User: The target is the Arm DNA-binding domain-containing protein of Vibrio metschnikovii, possibly just one domain of it: MIMSTLLTVQEIQKQKLREYDYYIWDSTRTRGTGRLGCKISRSGSKIFYFKYFFKGKVRFLKVGRFESMTLAEARASSD

The starting minibinder has 83 residues: SASPREILRRFLRVAAGFRRPLAAALRNSPRFRRLVRRLIRIIRNGEEITEEQQQALVNAAPSPTIREFAETAVFNVAAAQQD

Modelled complex:
Amino acid sequence: MIMSTLLTVQEIQKQKLREYDYYIWDSTRTRGTGRLGCKISRSGSKIFYFKYFFKGKVRFLKVGRFESMTLAEARASSD
Amino acid sequence: SASPREILRRFLRVAAGFRRPLAAALRNSPRFRRLVRRLIRIIRNGEEITEEQQQALVNAAPSPTIREFAETAVFNVAAAQQD
Repeated sequence: MIMSTLLTVQEIQKQKLREYDYYIWDSTRTRGTGRLGCKISRSGSKIFYFKYFFKGKVRFLKVGRFESMTLAEARASSD
Repeated sequence: SASPREILRRFLRVAAGFRRPLAAALRNSPRFRRLVRRLIRIIRNGEEITEEQQQALVNAAPSPTIREFAETAVFNVAAAQQD
């Protein structure tokens, strides 16, 4: 399973670039509320995303850039 | 939102990152191969991938490495469909 871990600033900062975009998702999960994560792009950009399910489809909500907000702000924005 | 061609390119980029183990899985796991082909068809047809389709591919992965491929690929596809 891809990176289901406690999402911390340190965990995000240690991520290595890959030849494809990838995501790390917070290990904490509550039914029906979705999950915060961080997209690590090939170019090195890091963007917080909130993943949730709506009508049987996964939805991604862009929350903000890692450099522009705190993890606490990202969690609050995704509630 | 990205075009079907752009979405397929992103999928294939993920696949290239898993090249050797993915090739083996496609040769040796008929159910996984069928589900990968289905995903490619969904992308080419411009259809939005469903949660059930995502889970089926992930569940059919024959190894932890291929499970990582499957999860990465479906998230790239789903996110690109919403860009």

Where does it sit?

Reply: On the target's strands and adjoining loops. Binder helix 4 lies across target Y23, W25 and F60, helix 1 meets target Y20, and helix 3 reaches target F53 and V58. All structures and binding effects here are computed predictions, not experimental measurements.

User: What does A79E do in the binder?

Reply: It is predicted to be advantageous, and this mutant becomes the reference, the design that subsequent substitutions build on and are compared with. In helix 4, alanine touches only target F60. Glutamate keeps that contact, hydrogen-bonds to target Y23 and Y49, and forms a salt bridge with target K39. Reaching these polar groups probably helps.

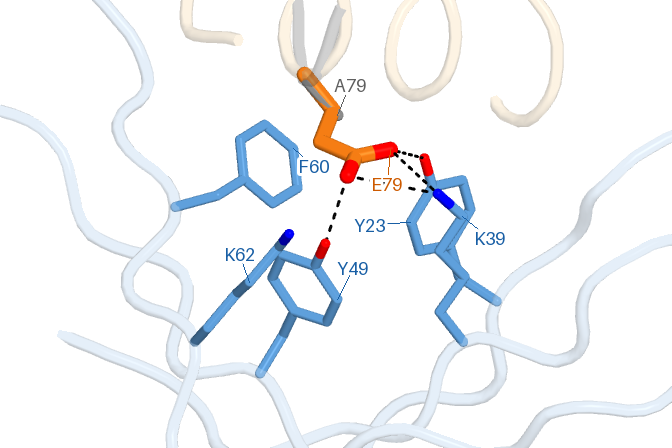
A79E near target Y23, K39, Y49 and F60, with the old side chain gray, the new one orange and target residues blue. The close-ups each come from a single predicted structure, whose polar contacts are dashed; the text goes by what most predictions agree on, which may be fewer bonds.

User: And E79Q at the same position?

Reply: Predicted affinity decreases sharply, so E79 stays. Glutamine hydrogen-bonds to target Y23 and K39 but lacks the salt bridge and the bond to Y49. In this design, similar shape apparently cannot make up for those losses.

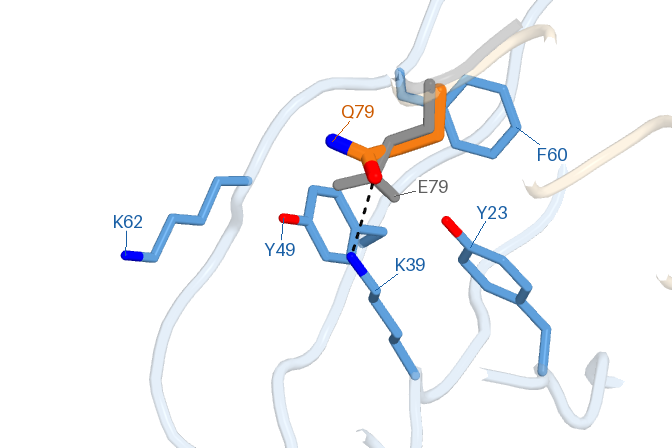
E79Q beside target Y23, K39, Y49 and F60.

User: What about V14I in helix 1?

Reply: It comes out behind in the prediction. Both side chains rest against target Y20, but binder T72 loses contact with target Y22. The extra bulk may shift how the binder sits, and valine is retained.

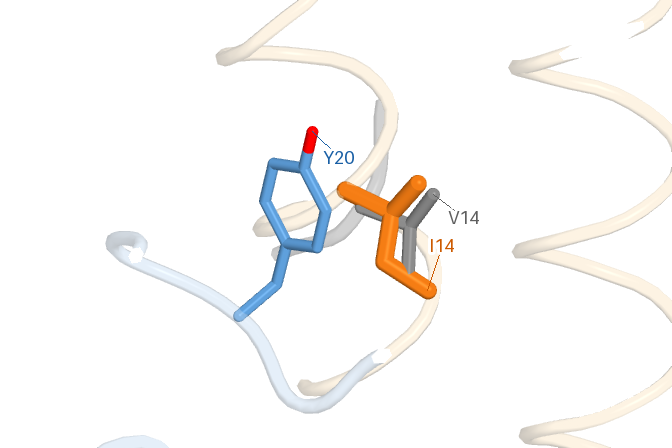
V14I beside target Y20.

User: What happens with R13M and E51I together?

Reply: The pair is predicted to be severely damaging and is dropped. In the reference, R13 in helix 1 contacts target E19, Y20 and R42, while E51 in helix 3 touches target F53 and shares a backbone hydrogen bond with target G56. The mutant cannot be placed reliably, and this comparison cannot separate the two effects.

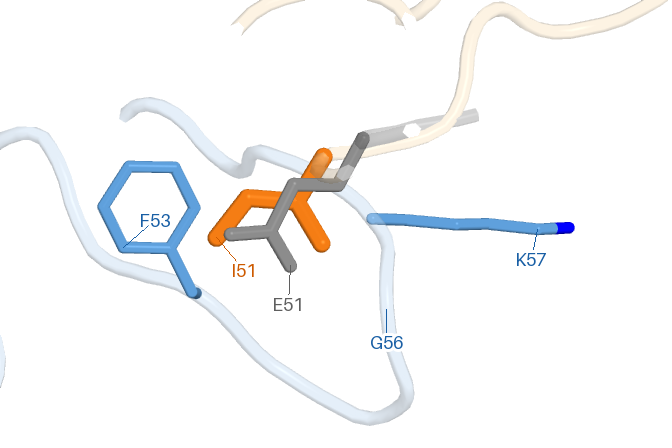
E51I with target F53, G56 and K57.

User: How does E79W fare?

Reply: It falls far behind in the prediction, with no dependable binding geometry. Tryptophan may be too large for the space glutamate occupies among target Y23, K39 and Y49. The reference stands.

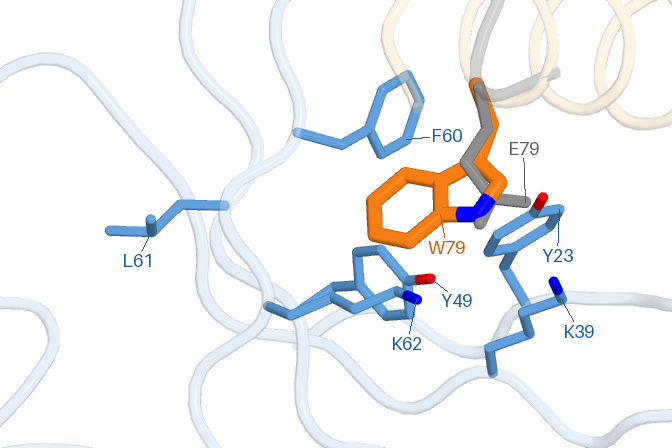
E79W laid onto the earlier design's pose, near target Y23, K39, Y49 and F60.

User: And R13S on its own?

Reply: Predicted affinity decreases greatly, and the binder's placement becomes uncertain. R13 stays. Although it lies near the like-charged target R42, its long side chain covers target E19 and Y20, packing that serine probably cannot supply.

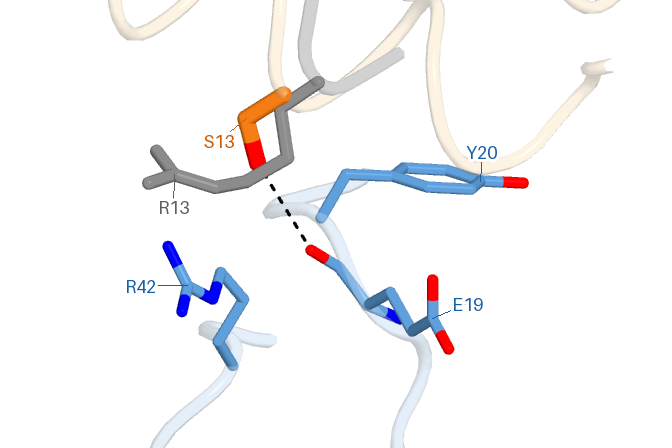
R13S with target E19, Y20 and R42.

User: What does E68Y do in helix 4?

Reply: It is predicted to be damaging and is not kept. Glutamate forms a salt bridge with target R18 and hydrogen-bonds to the backbone of target M1. Tyrosine touches target M1 and M3 and hydrogen-bonds to R18, apparently a poor exchange for the charge pair.

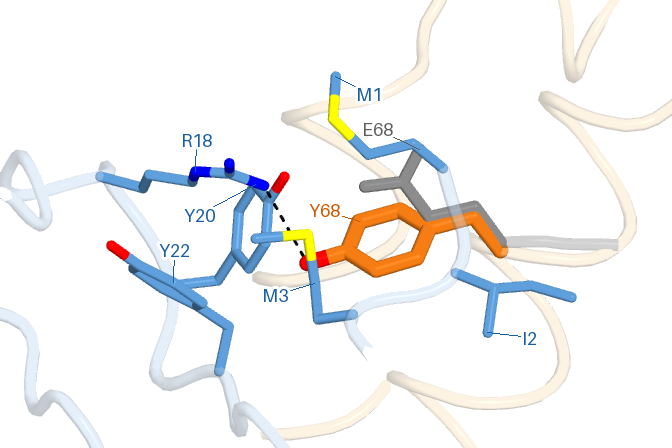
E68Y near target M1, M3 and R18.

User: What about F75D in the same helix?

Reply: Predicted affinity increases greatly, making this mutant the reference. Phenylalanine lies against target Y23, W25, K51 and F60. Aspartate still touches all three aromatics, while adding a hydrogen bond to W25 and a salt bridge with K51. The patch looks hydrophobic, but its indole NH and lysine amine probably reward a polar partner.

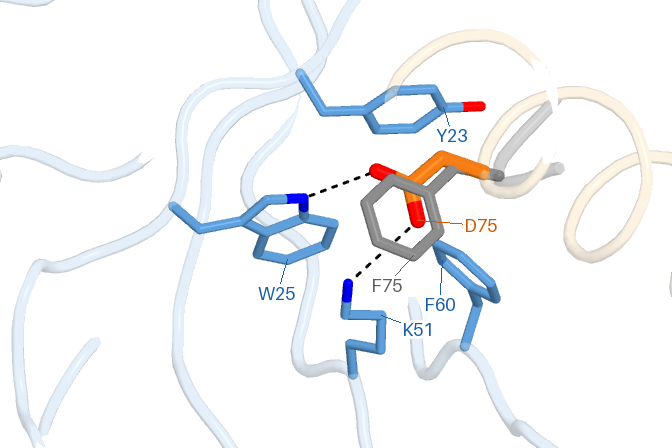
F75D among target Y23, W25, K51 and F60.

User: And T72I, one turn away?

Reply: It is predicted to be highly damaging, so threonine remains against target Y20 and Y22. Isoleucine adds bulk and removes a hydroxyl, but without a trustworthy model of the mutant complex, the cause is unclear.

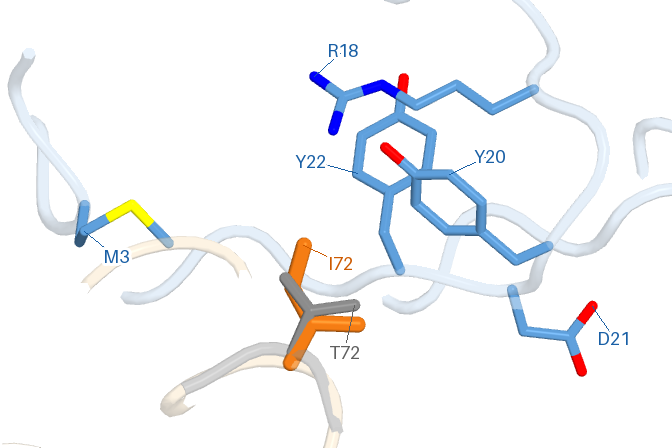
T72I laid onto the earlier design's pose, near target Y20, D21 and Y22.

User: What does Q53N do in binder helix 3?

Reply: It is predicted to be tolerated, with essentially no change. Neither residue holds a lasting contact with the target. Binder A78 gains a contact with target V58, but the reference is unchanged.

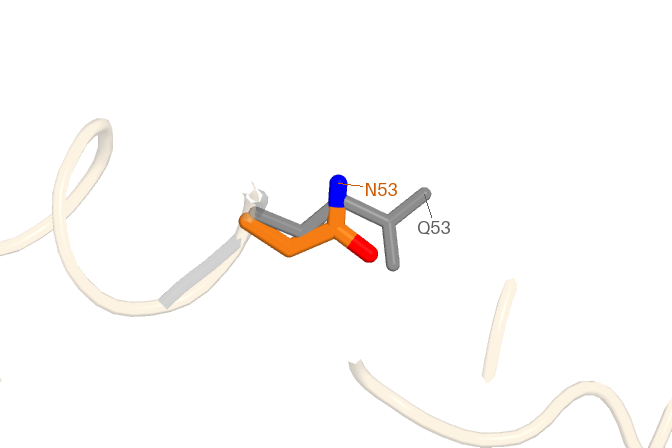
Q53N, with no target residue close enough to draw.

User: And I66M in helix 4?

Reply: It comes out level in the prediction and is not carried forward. Neither side chain consistently reaches the target, which probably explains the indifference.

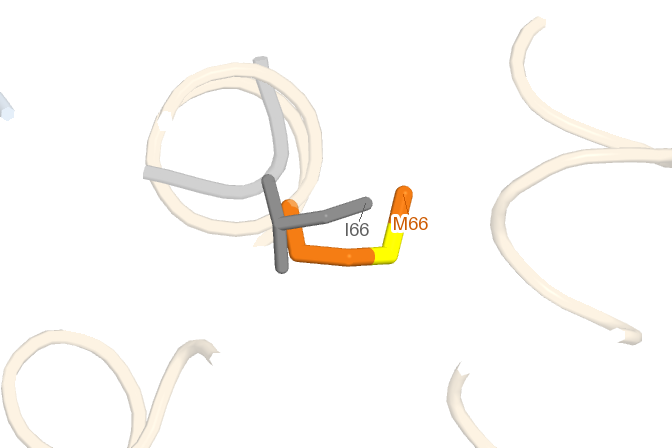
I66M, with no target residue within drawing range.

User: How does E51P fare?

Reply: Predicted affinity decreases, and E51 stays. Proline touches target F53, G56, K57 and V58 but loses the backbone hydrogen bond to G56, plausibly because it has no amide hydrogen and restricts the backbone. Binder R10 also loses its links to target D21 and Y23, and binder Q54 leaves target V58.

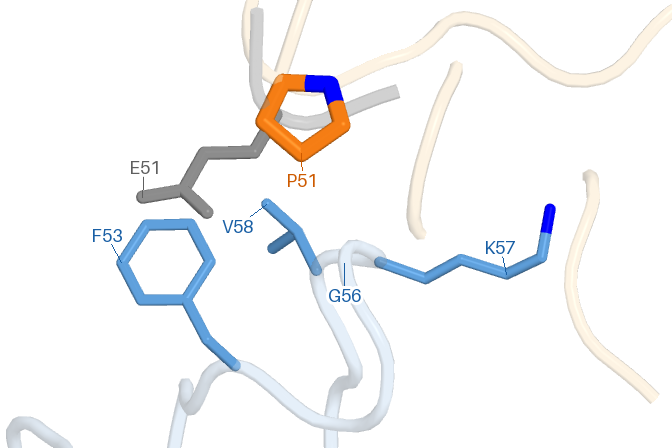
E51P beside target F53, G56, K57 and V58.

User: What about Q54Y with Q82T?

Reply: This mutant comes out ahead in the prediction and becomes the reference. In helix 3, Q54 touches only target V58, whereas tyrosine also meets target F53 and hydrogen-bonds to target K51. In the binder's terminal loop, T82 rests on target F60, giving up glutamine's contact with target R59 and its bonds to the V58 and F60 backbone. The substitutions arrive together, so neither can take the credit alone.

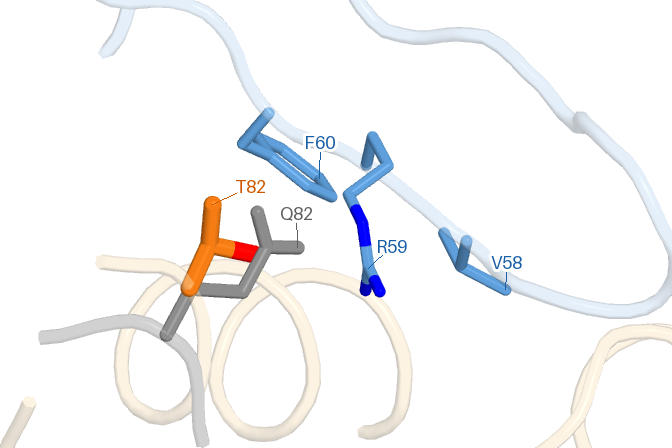
Q82T near target V58, R59 and F60.

User: What does E51T do?

Reply: It is predicted to be tolerated, without a gain, so the reference keeps E51. Threonine preserves the contact with target F53 and the backbone bond to target G56, and adds bonds to the target backbone at G56 and K57. Taken with proline, this suggests that the backbone pairing matters more than the charge.

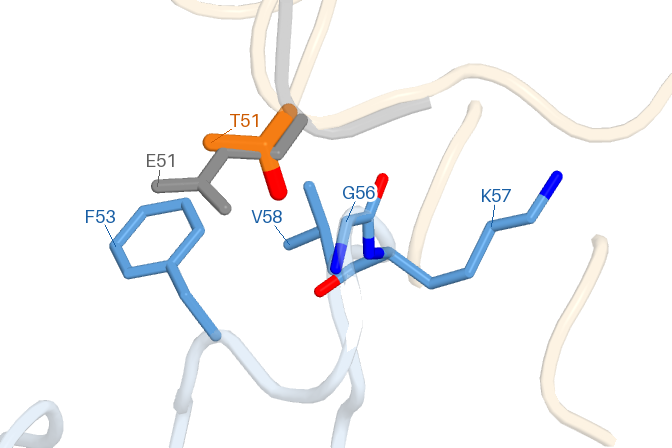
E51T beside target F53, G56, K57 and V58.

User: And E79H?

Reply: Predicted affinity is about the same, and E79 is retained. Histidine keeps the hydrogen bond to target Y23 and packing against target Y49 and F60, but loses the K39 salt bridge and the Y49 bond. Binder R10 also lets go of target D21 and Y23. The salt bridge thus seems dispensable here. The contacts do not explain why glutamine fares so much worse, though it sits in an earlier reference.

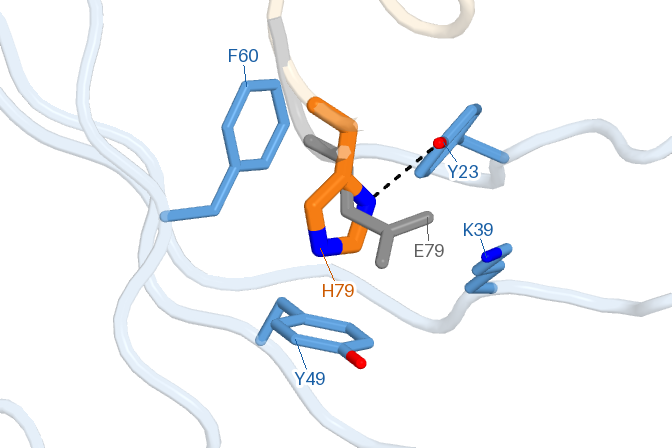
E79H among target Y23, K39, Y49 and F60.

User: What about R13M with E79K?

Reply: The pair comes out behind in the prediction and is dropped. M13 only grazes target E19 and Y20, where arginine lies against Y20 and R42. K79 still touches target Y49 and F60, but loses glutamate's hydrogen bonds and puts a positive charge near target K39. Binder R10 again loses its target partners. Either substitution could be responsible.

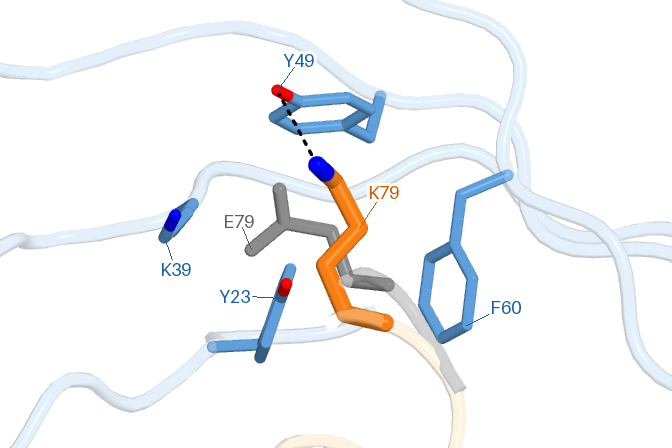
E79K among target Y23, K39, Y49 and F60.

User: Which design is best overall?

Reply: The one carrying Q54Y, F75D, A79E and Q82T, which has a confidently modelled interface and comes out far ahead of the start in the prediction: SASPREILRRFLRVAAGFRRPLAAALRNSPRFRRLVRRLIRIIRNGEEITEEQYQALVNAAPSPTIREFAETAVDNVAEAQTD

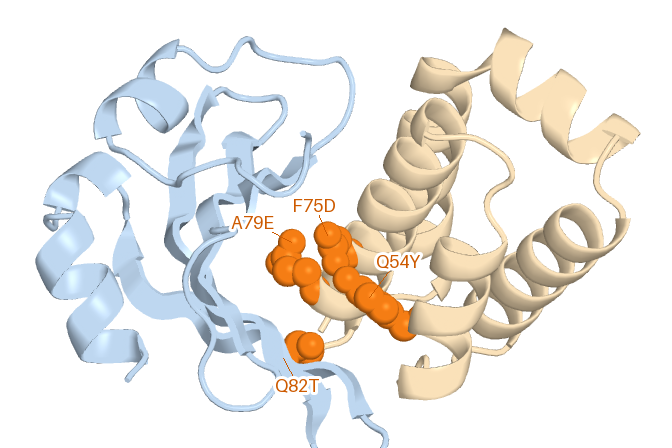
The final complex, with the target pale blue, the binder pale orange and side chains that differ from the start as orange spheres.

User: What does this target want from a binder?

Reply: The predictions favor a helix 4 that packs against the target's aromatics while pairing with its basic residues: binder D75 with target K51, E79 with target K39, and E68 with target R18. Histidine also serves at binder position 79 in the final design. Around target Y20, they favor the binder's long R13 and compact V14 and T72. Near target F53, they favor glutamate or threonine at binder position 51, with the backbone bond to target G56 intact. Binder Y54 and T82 are supported only as a pair.

They argue against isoleucine at binder positions 14 and 72, serine at 13, proline at 51, tyrosine at 68, and glutamine or tryptophan at 79. Methionine at 13, isoleucine at 51 and lysine at 79 are also suspect, though seen only in double mutants.